Client: A loop histidine sits amid the binding site on our target, the PTS system mannitol-specific transporter subunit IIA. What suits the surface around it?

The target sequence is: MSFLSQDLLSFNQTAENADEAIRLSGTLLQRKGYVSENYIEKMVESYHENGAYFVIAPYVAIPHARPTDGVEKSAVSLVTLSSGVSFGHKANDPVRLVFGLAASSSEEHLKVIQNIVALLSQNENIERLMTAQNFEEIRPILEGLK

The starting minibinder, 76 residues long, is: SILAELKFFKRLFDFAYDRGLRRLLYMVSIDILIFLRDNPIPEEAKELAEELEKISKDFIKEYEKEEAKEEGGENQ

Computed backbone of the complex, before any changes:
């Protein structure tokens, strides 16, 4: 399973609130058959029920739901937001990078998390992701994670 | 299976813990508790589930206590 293939990326999107940002990330997964529409709704419900606990670094959210909520296959999407969106996290808002996660209990899922951590370990990568206009601008970053 | 899911959560918890990734560990700890709340735990997974519940709750309590102190002082 490749990390962040081109069809799972959407650049410079506009979202008026966290719900919309979460749905944008889930829709990328759903359109490619990785998750059901129910999974998208469960991602939003989890945010409402559990808060912004998945906003794990400045600018970065990893919204997800349970594997049983409609995951067909492990994957991650990335939506970059043209302007920041508040998720209600005092330290890490505003969010600019939304990693939609189709979570399963697989080695691929652990690798996806490891790749996200590696990507976020360099502030330069975060800046490049927030300003990128297309896949080709971030391809070198993704290829360098190995 | 439920046991396989819990083994995966343990690996993810250990990954975040060993690297000092406290915000990731908080997310993982919350995910663990949600899983344990929403799934019946078979006998074969009971010992691991109890371990995961304990370490997750302990970390969450510590993390939220630490964040409350920082938020209370953040008006500086």
């Amino acid at each position: 399973m490749s990390f962040l293939s081109q069809d799972l990326l959407s650049f410079n999107q506009t979202a008026e609130n966290a719900d919309e940002a979460i749905r944008l990330s889930g829709t990328l997964l759903q359109r490619k058959g990785y998750v059901s529409e129910n999974y998208i709704e469960k991602m939003v419900e989890s945010y409402h029920e559990n808060g912004a606990y998945f906003v794990i670094a400045p600018y970065v959210a990893i919204p997800h739901a349970r594997p049983t909520d409609g995951v067909e296959k492990s994957a991650v999407s990335l939506v970059t937001l043209s302007s920041g969106v508040s998720f209600g996290h005092k330290a890490n808002d505003p969010v600019r990078l939304v990693f939609g996660l189709a979570a399963s209990s697989s080695e691929e899922h652990l690798k996806v998390i490891q790749n996200i951590v590696a990507l976020l370990s360099q502030n330069e990568n975060i800046e490049r992701l927030m300003t990128a206009q297309n896949f080709e601008e971030i391809r070198p970053i993704l290829e360098g994670l190995k | 299976s439920i046991l396989a899911e819990l083994k995966f959560f343990k690996r993810l918890f250990d990954f975040a813990y060993d690297r000092g990734l406290r915000r990731l560990l908080y997310m993982v700890s919350i995910d663990i508790l949600i899983f344990l709340r929403d799934n019946p735990i078979p006998e074969e997974a009971k010992e691991l589930a109890e371990e995961l519940e304990k370490i997750s709750k302990d970390f969450i309590k510590e993390y939220e206590k630490e964040e409350a102190k920082e938020e209370g002082g953040e008006n500086q």

Consultant: We can compare variants, each against the best design so far. All structures and binding effects here are computed, not measured.

Client: Take binder D to K at position 31. The aspartate hydrogen-bonds to that histidine, target H64, and to target Y53.

Consultant: Predicted binding is greatly reduced, and no reliable complex emerges. Lysine is longer, positive and unable to accept hydrogen bonds, which probably breaks the pairing.

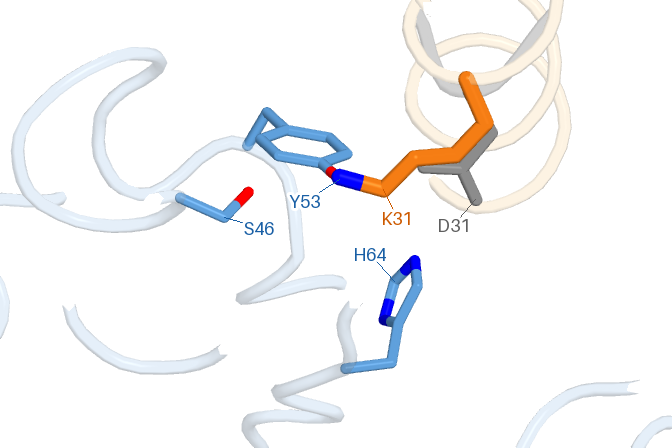
D to K at position 31 is overlaid on the earlier pose, with the old side chain gray, the new orange, and target S46, Y53 and H64 blue. Dashes in these pictures mark polar contacts in a single prediction; the description keeps to bonds found in a majority of the models.

Client: And R to Y at position 37? Binder R37 forms a salt bridge with target E49 but lies near positive target R66.

Consultant: Predicted binding is essentially unchanged. Tyrosine finds no lasting partner; perhaps losing an attraction and a repulsion together evens out.

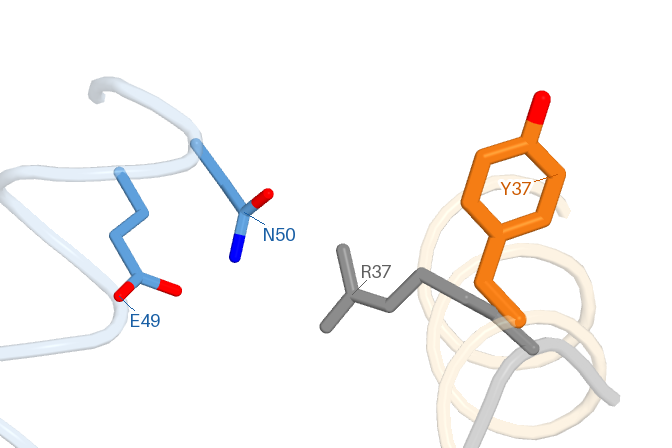
R to Y at position 37 appears with target E49 and N50.

Client: What about R to Y at position 11 with M to L at position 27? Binder R11 pairs with target E107, while M27 rests against target Y53, F54, I56 and H64.

Consultant: This scores far below the start. Without a dependable pose, neither mutation can be singled out.

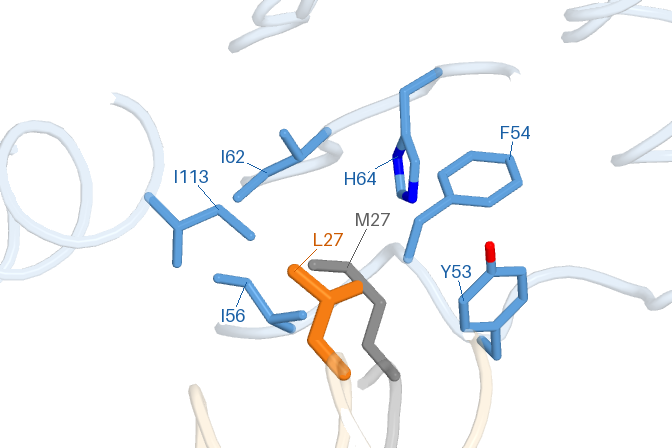
M to L at position 27 appears with target Y53, F54, I56 and H64.

Client: Suppose M to L at position 27 comes with Y to L at position 26, where the tyrosine touches target Y53.

Consultant: The pair is predicted to impair binding. Binder L26 loses target Y53, and L27 keeps its hydrophobic neighbours but misses target H64. Shorter reach at either position may matter, though contacts also shift elsewhere.

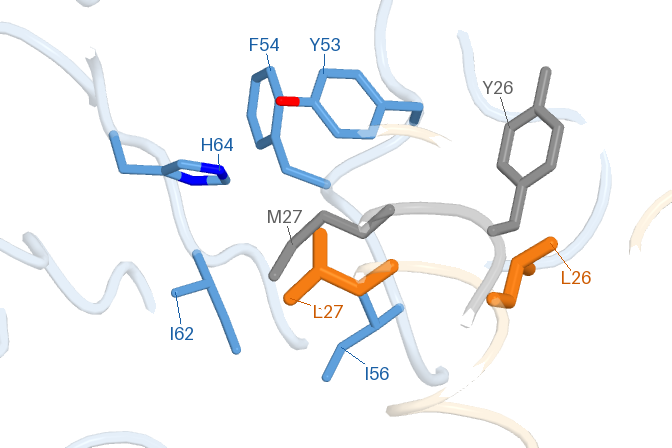
Y to L at position 26 and M to L at position 27 appear with target Y53, F54, I56 and H64.

Client: How about D to T at position 31, replacing the partner of target Y53 and H64?

Consultant: That is expected to reduce affinity sharply, and the binder's placement becomes uncertain. Threonine is polar but presumably cannot reproduce the carboxylate's charge and geometry.

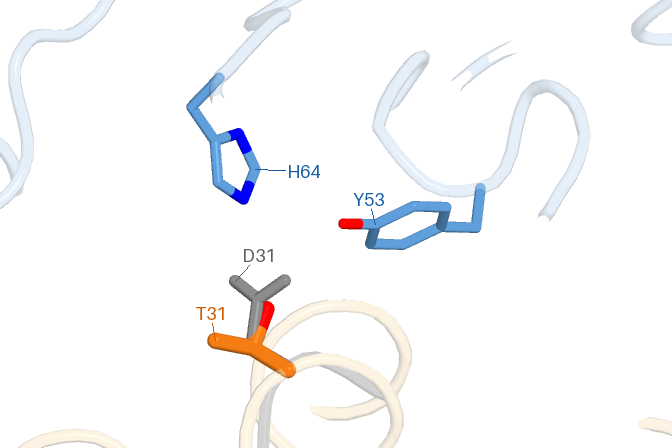
D to T at position 31 is overlaid on the earlier pose beside target Y53 and H64.

Client: Consider L to K at position 24 with R to K at position 37. The leucine touches target I113, and the arginine pairs with target E49.

Consultant: The variant scores far below the start, with no convincing pose. I suspect the charge introduced beside hydrophobic I113, but this pair cannot isolate it.

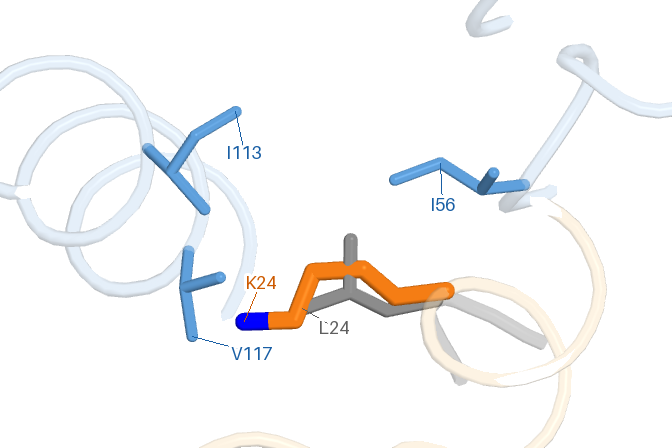
L to K at position 24 is overlaid on the earlier pose near target I56, I113 and V117.

Client: What of L to N at position 24, beside target I113, with E to Q at position 71, where glutamate pairs with target K90?

Consultant: Predicted binding is greatly reduced, leaving no trustworthy structure. A polar amide probably suits that hydrophobic patch poorly, although losing the salt bridge could contribute.

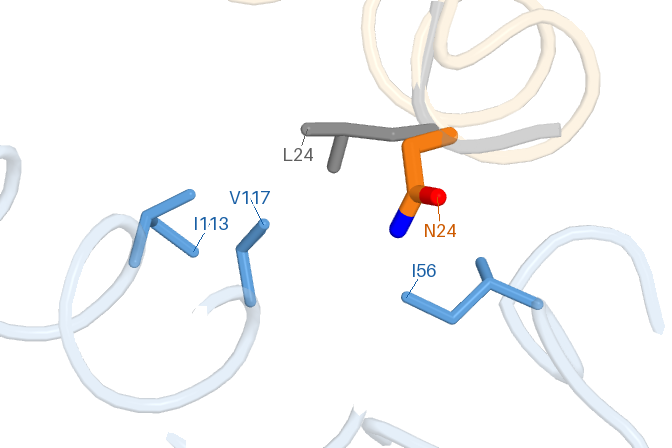
L to N at position 24 is overlaid on the earlier pose near target I56, I113 and V117.

Client: And D to Y at position 31, where aspartate bonds to target Y53 and H64?

Consultant: It is predicted to impair binding severely, and no clear pose forms. With lysine, threonine and tyrosine all disfavored, the site seems to want a compact carboxylate.

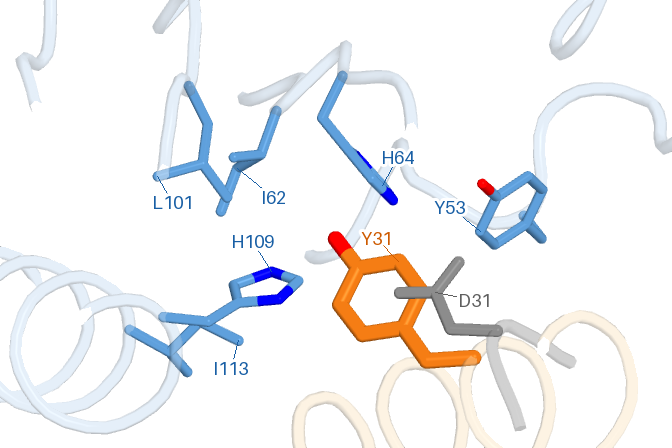
D to Y at position 31 appears with target Y53, H64 and H109.

Client: What does R to M at position 37 do, given the arginine's bridge to target E49?

Consultant: It scores about level with the start. Methionine makes no persistent contact, so that bridge seems to offer little net benefit.

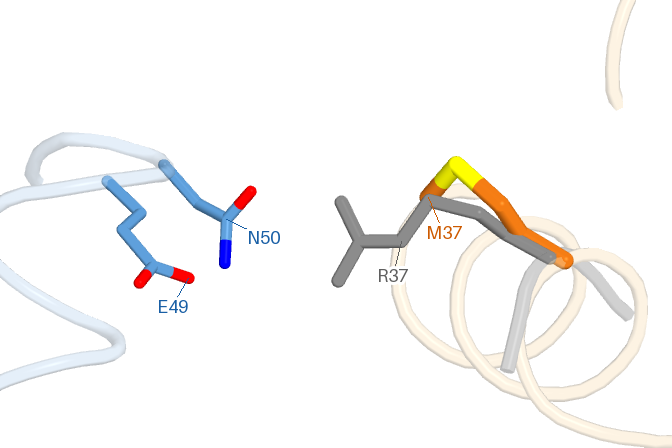
R to M at position 37 appears with target E49 and N50.

Client: How does L to R at position 24 fare, replacing the contact with target I113?

Consultant: It is expected to reduce affinity greatly, with no reliable placement. This single mutation supports the inference that the patch needs a nonpolar partner.

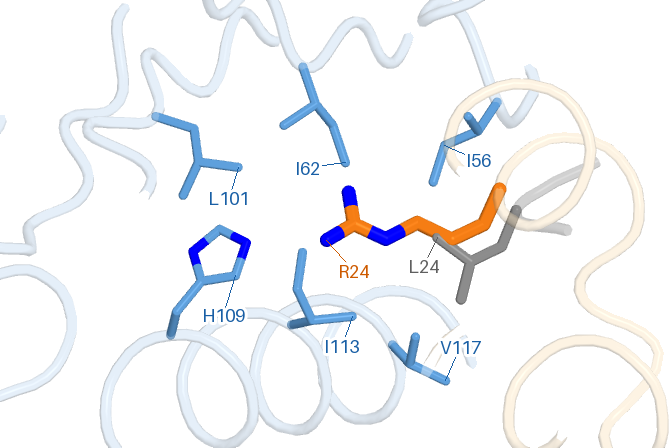
L to R at position 24 is overlaid on the earlier pose among target I56, I62, I113 and V117.

Client: Take R to I at position 11, where arginine pairs with target E107.

Consultant: This scores far below the start, which remains the best design so far. The pose is too uncertain to say whether lost charge or altered shape is responsible.

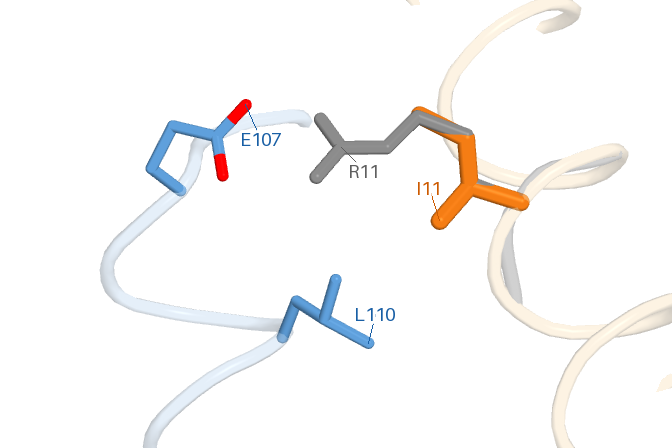
R to I at position 11 is overlaid on the earlier pose beside target E107 and L110.

Client: What about F to K at position 15 with E to W at position 71? The old residues contact target Q114 and K90, respectively.

Consultant: Predicted binding is reduced. Binder K15 only grazes target L110, W71 has no stable partner, and binder F8 loses target H109 and L110. Lost packing or the missing salt bridge could explain it.

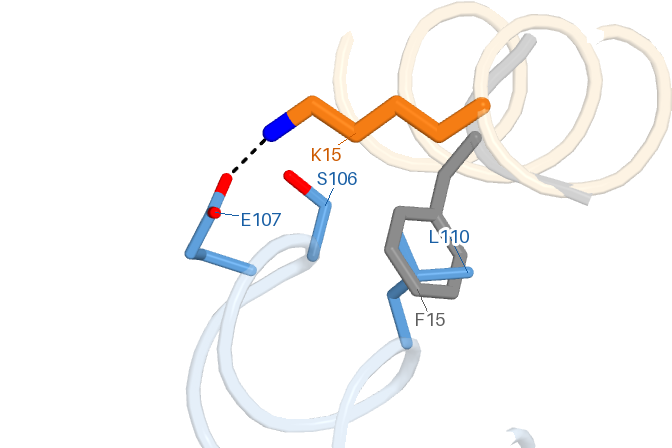
F to K at position 15 appears near target S106, E107 and L110, with the old binder overlaid on the new pose.

Client: And E to Q at position 5? The glutamate hydrogen-bonds to target S105.

Consultant: Predicted binding is about unchanged. Glutamine touches target P67 instead, suggesting the S105 bond is dispensable.

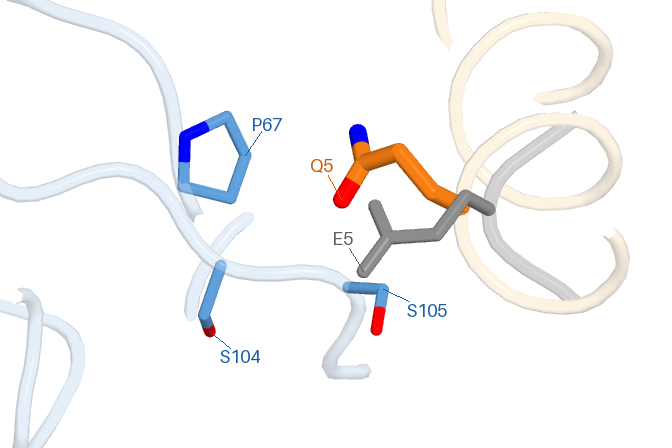
E to Q at position 5 appears with target P67, S104 and S105.

Client: What happens with R to M at position 11, replacing the partner of target E107?

Consultant: It scores about the same, so we keep the start. Methionine lies against target L110. The charge therefore looks optional; a long, flexible chain may fit where branched isoleucine, and perhaps bulky tyrosine, cannot.

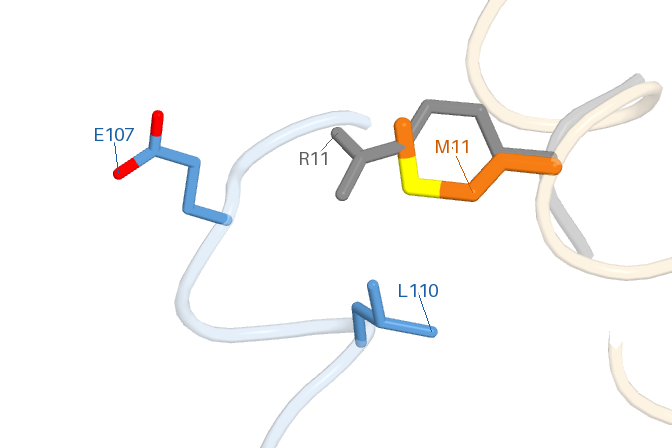
R to M at position 11 appears with target E107 and L110.

Client: Consider L to W at position 12, where leucine touches target I113.

Consultant: That is expected to reduce affinity. Tryptophan keeps I113 and adds target H109, but binder E5 and F8 lose packing against target S105 and L110, respectively. Its bulk may displace the first helix.

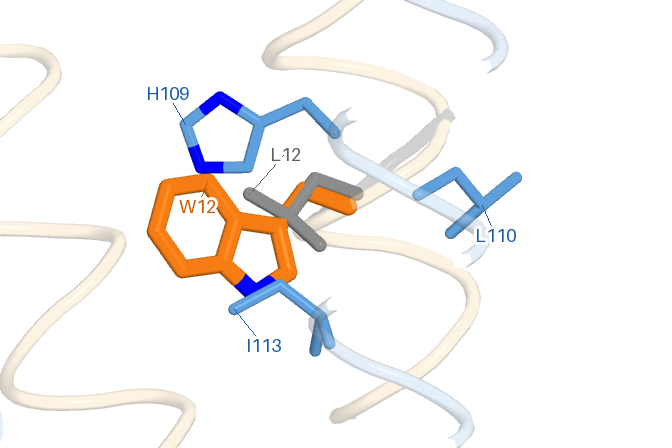
L to W at position 12 appears with target H109, L110 and I113.

Client: What about F to P at position 8 with L to F at position 24? Binder F8 touches target S105, S106, H109 and L110, and L24 touches target I113.

Consultant: Predicted binding is improved, making this the best design so far, and both mutations carry forward. Binder P8 sits against target S106 and E107, while F24 spans target I56, I62, I113, I116 and V117. Binder E5 gains hydrogen bonds with target S106, including through the backbone. Either a reseated first helix or fuller hydrophobic packing could be responsible.

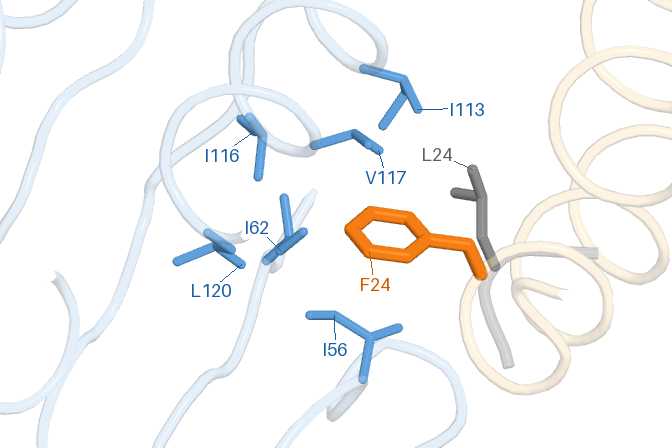
L to F at position 24 appears with target I56, I62, I113, I116 and V117.

Client: On that design, what does F to L at position 24 do, with the ring contacting that whole hydrophobic patch?

Consultant: It scores above the double mutant and is kept. Leucine touches only target I56 and I113, and binder D31 loses its bond to target Y53, so the contacts don't explain the gain.

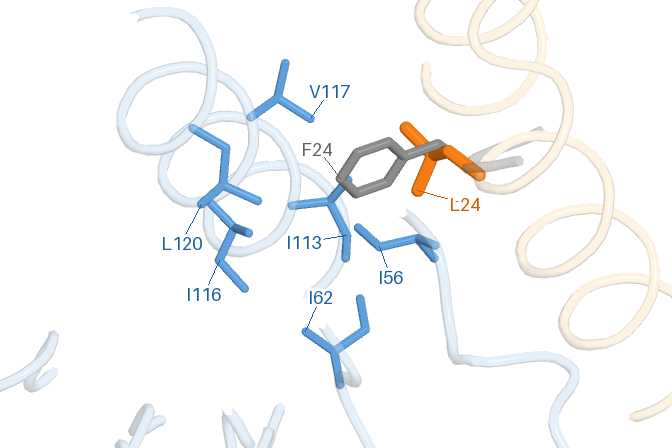
F to L at position 24 appears with target I56, I62, I113, I116 and V117.

Client: Which design is best overall?

Consultant: That one, which scores far above the start and has a confidently modelled interface. Its only net mutation is F to P at position 8, so proline earns the credit, perhaps by letting the first helix settle against target S106.

Its sequence is: SILAELKPFKRLFDFAYDRGLRRLLYMVSIDILIFLRDNPIPEEAKELAEELEKISKDFIKEYEKEEAKEEGGENQ

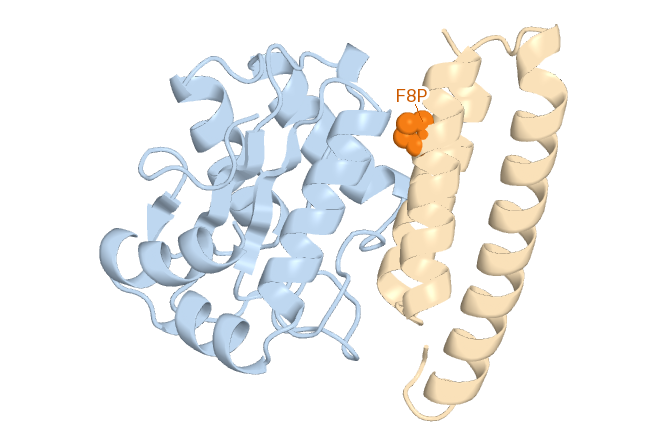
The whole complex shows the target pale blue, the binder pale orange, and the F to P mutation at position 8 as orange spheres.

Client: So what does this target want from a binder?

Consultant: On the binder's second helix, the predictions favor aspartate at 31, bonding to target H64 and H109 in the best design, and leucine at 24, against target I56 and I113. Leucine is preferred there even to phenylalanine. Binder Y26 and M27 around target Y53 look worth keeping, as does F15 on the first helix, though that evidence comes from paired mutations.

The first helix does best with proline at 8, leucine rather than tryptophan at 12, and a long, flexible arginine or methionine at 11. Positions 5 and 37 tolerate the substitutions tried on the starting design. The predictions argue against replacing D31, putting polar or charged residues at 24, using isoleucine at 11, or adding bulk merely to gain contacts.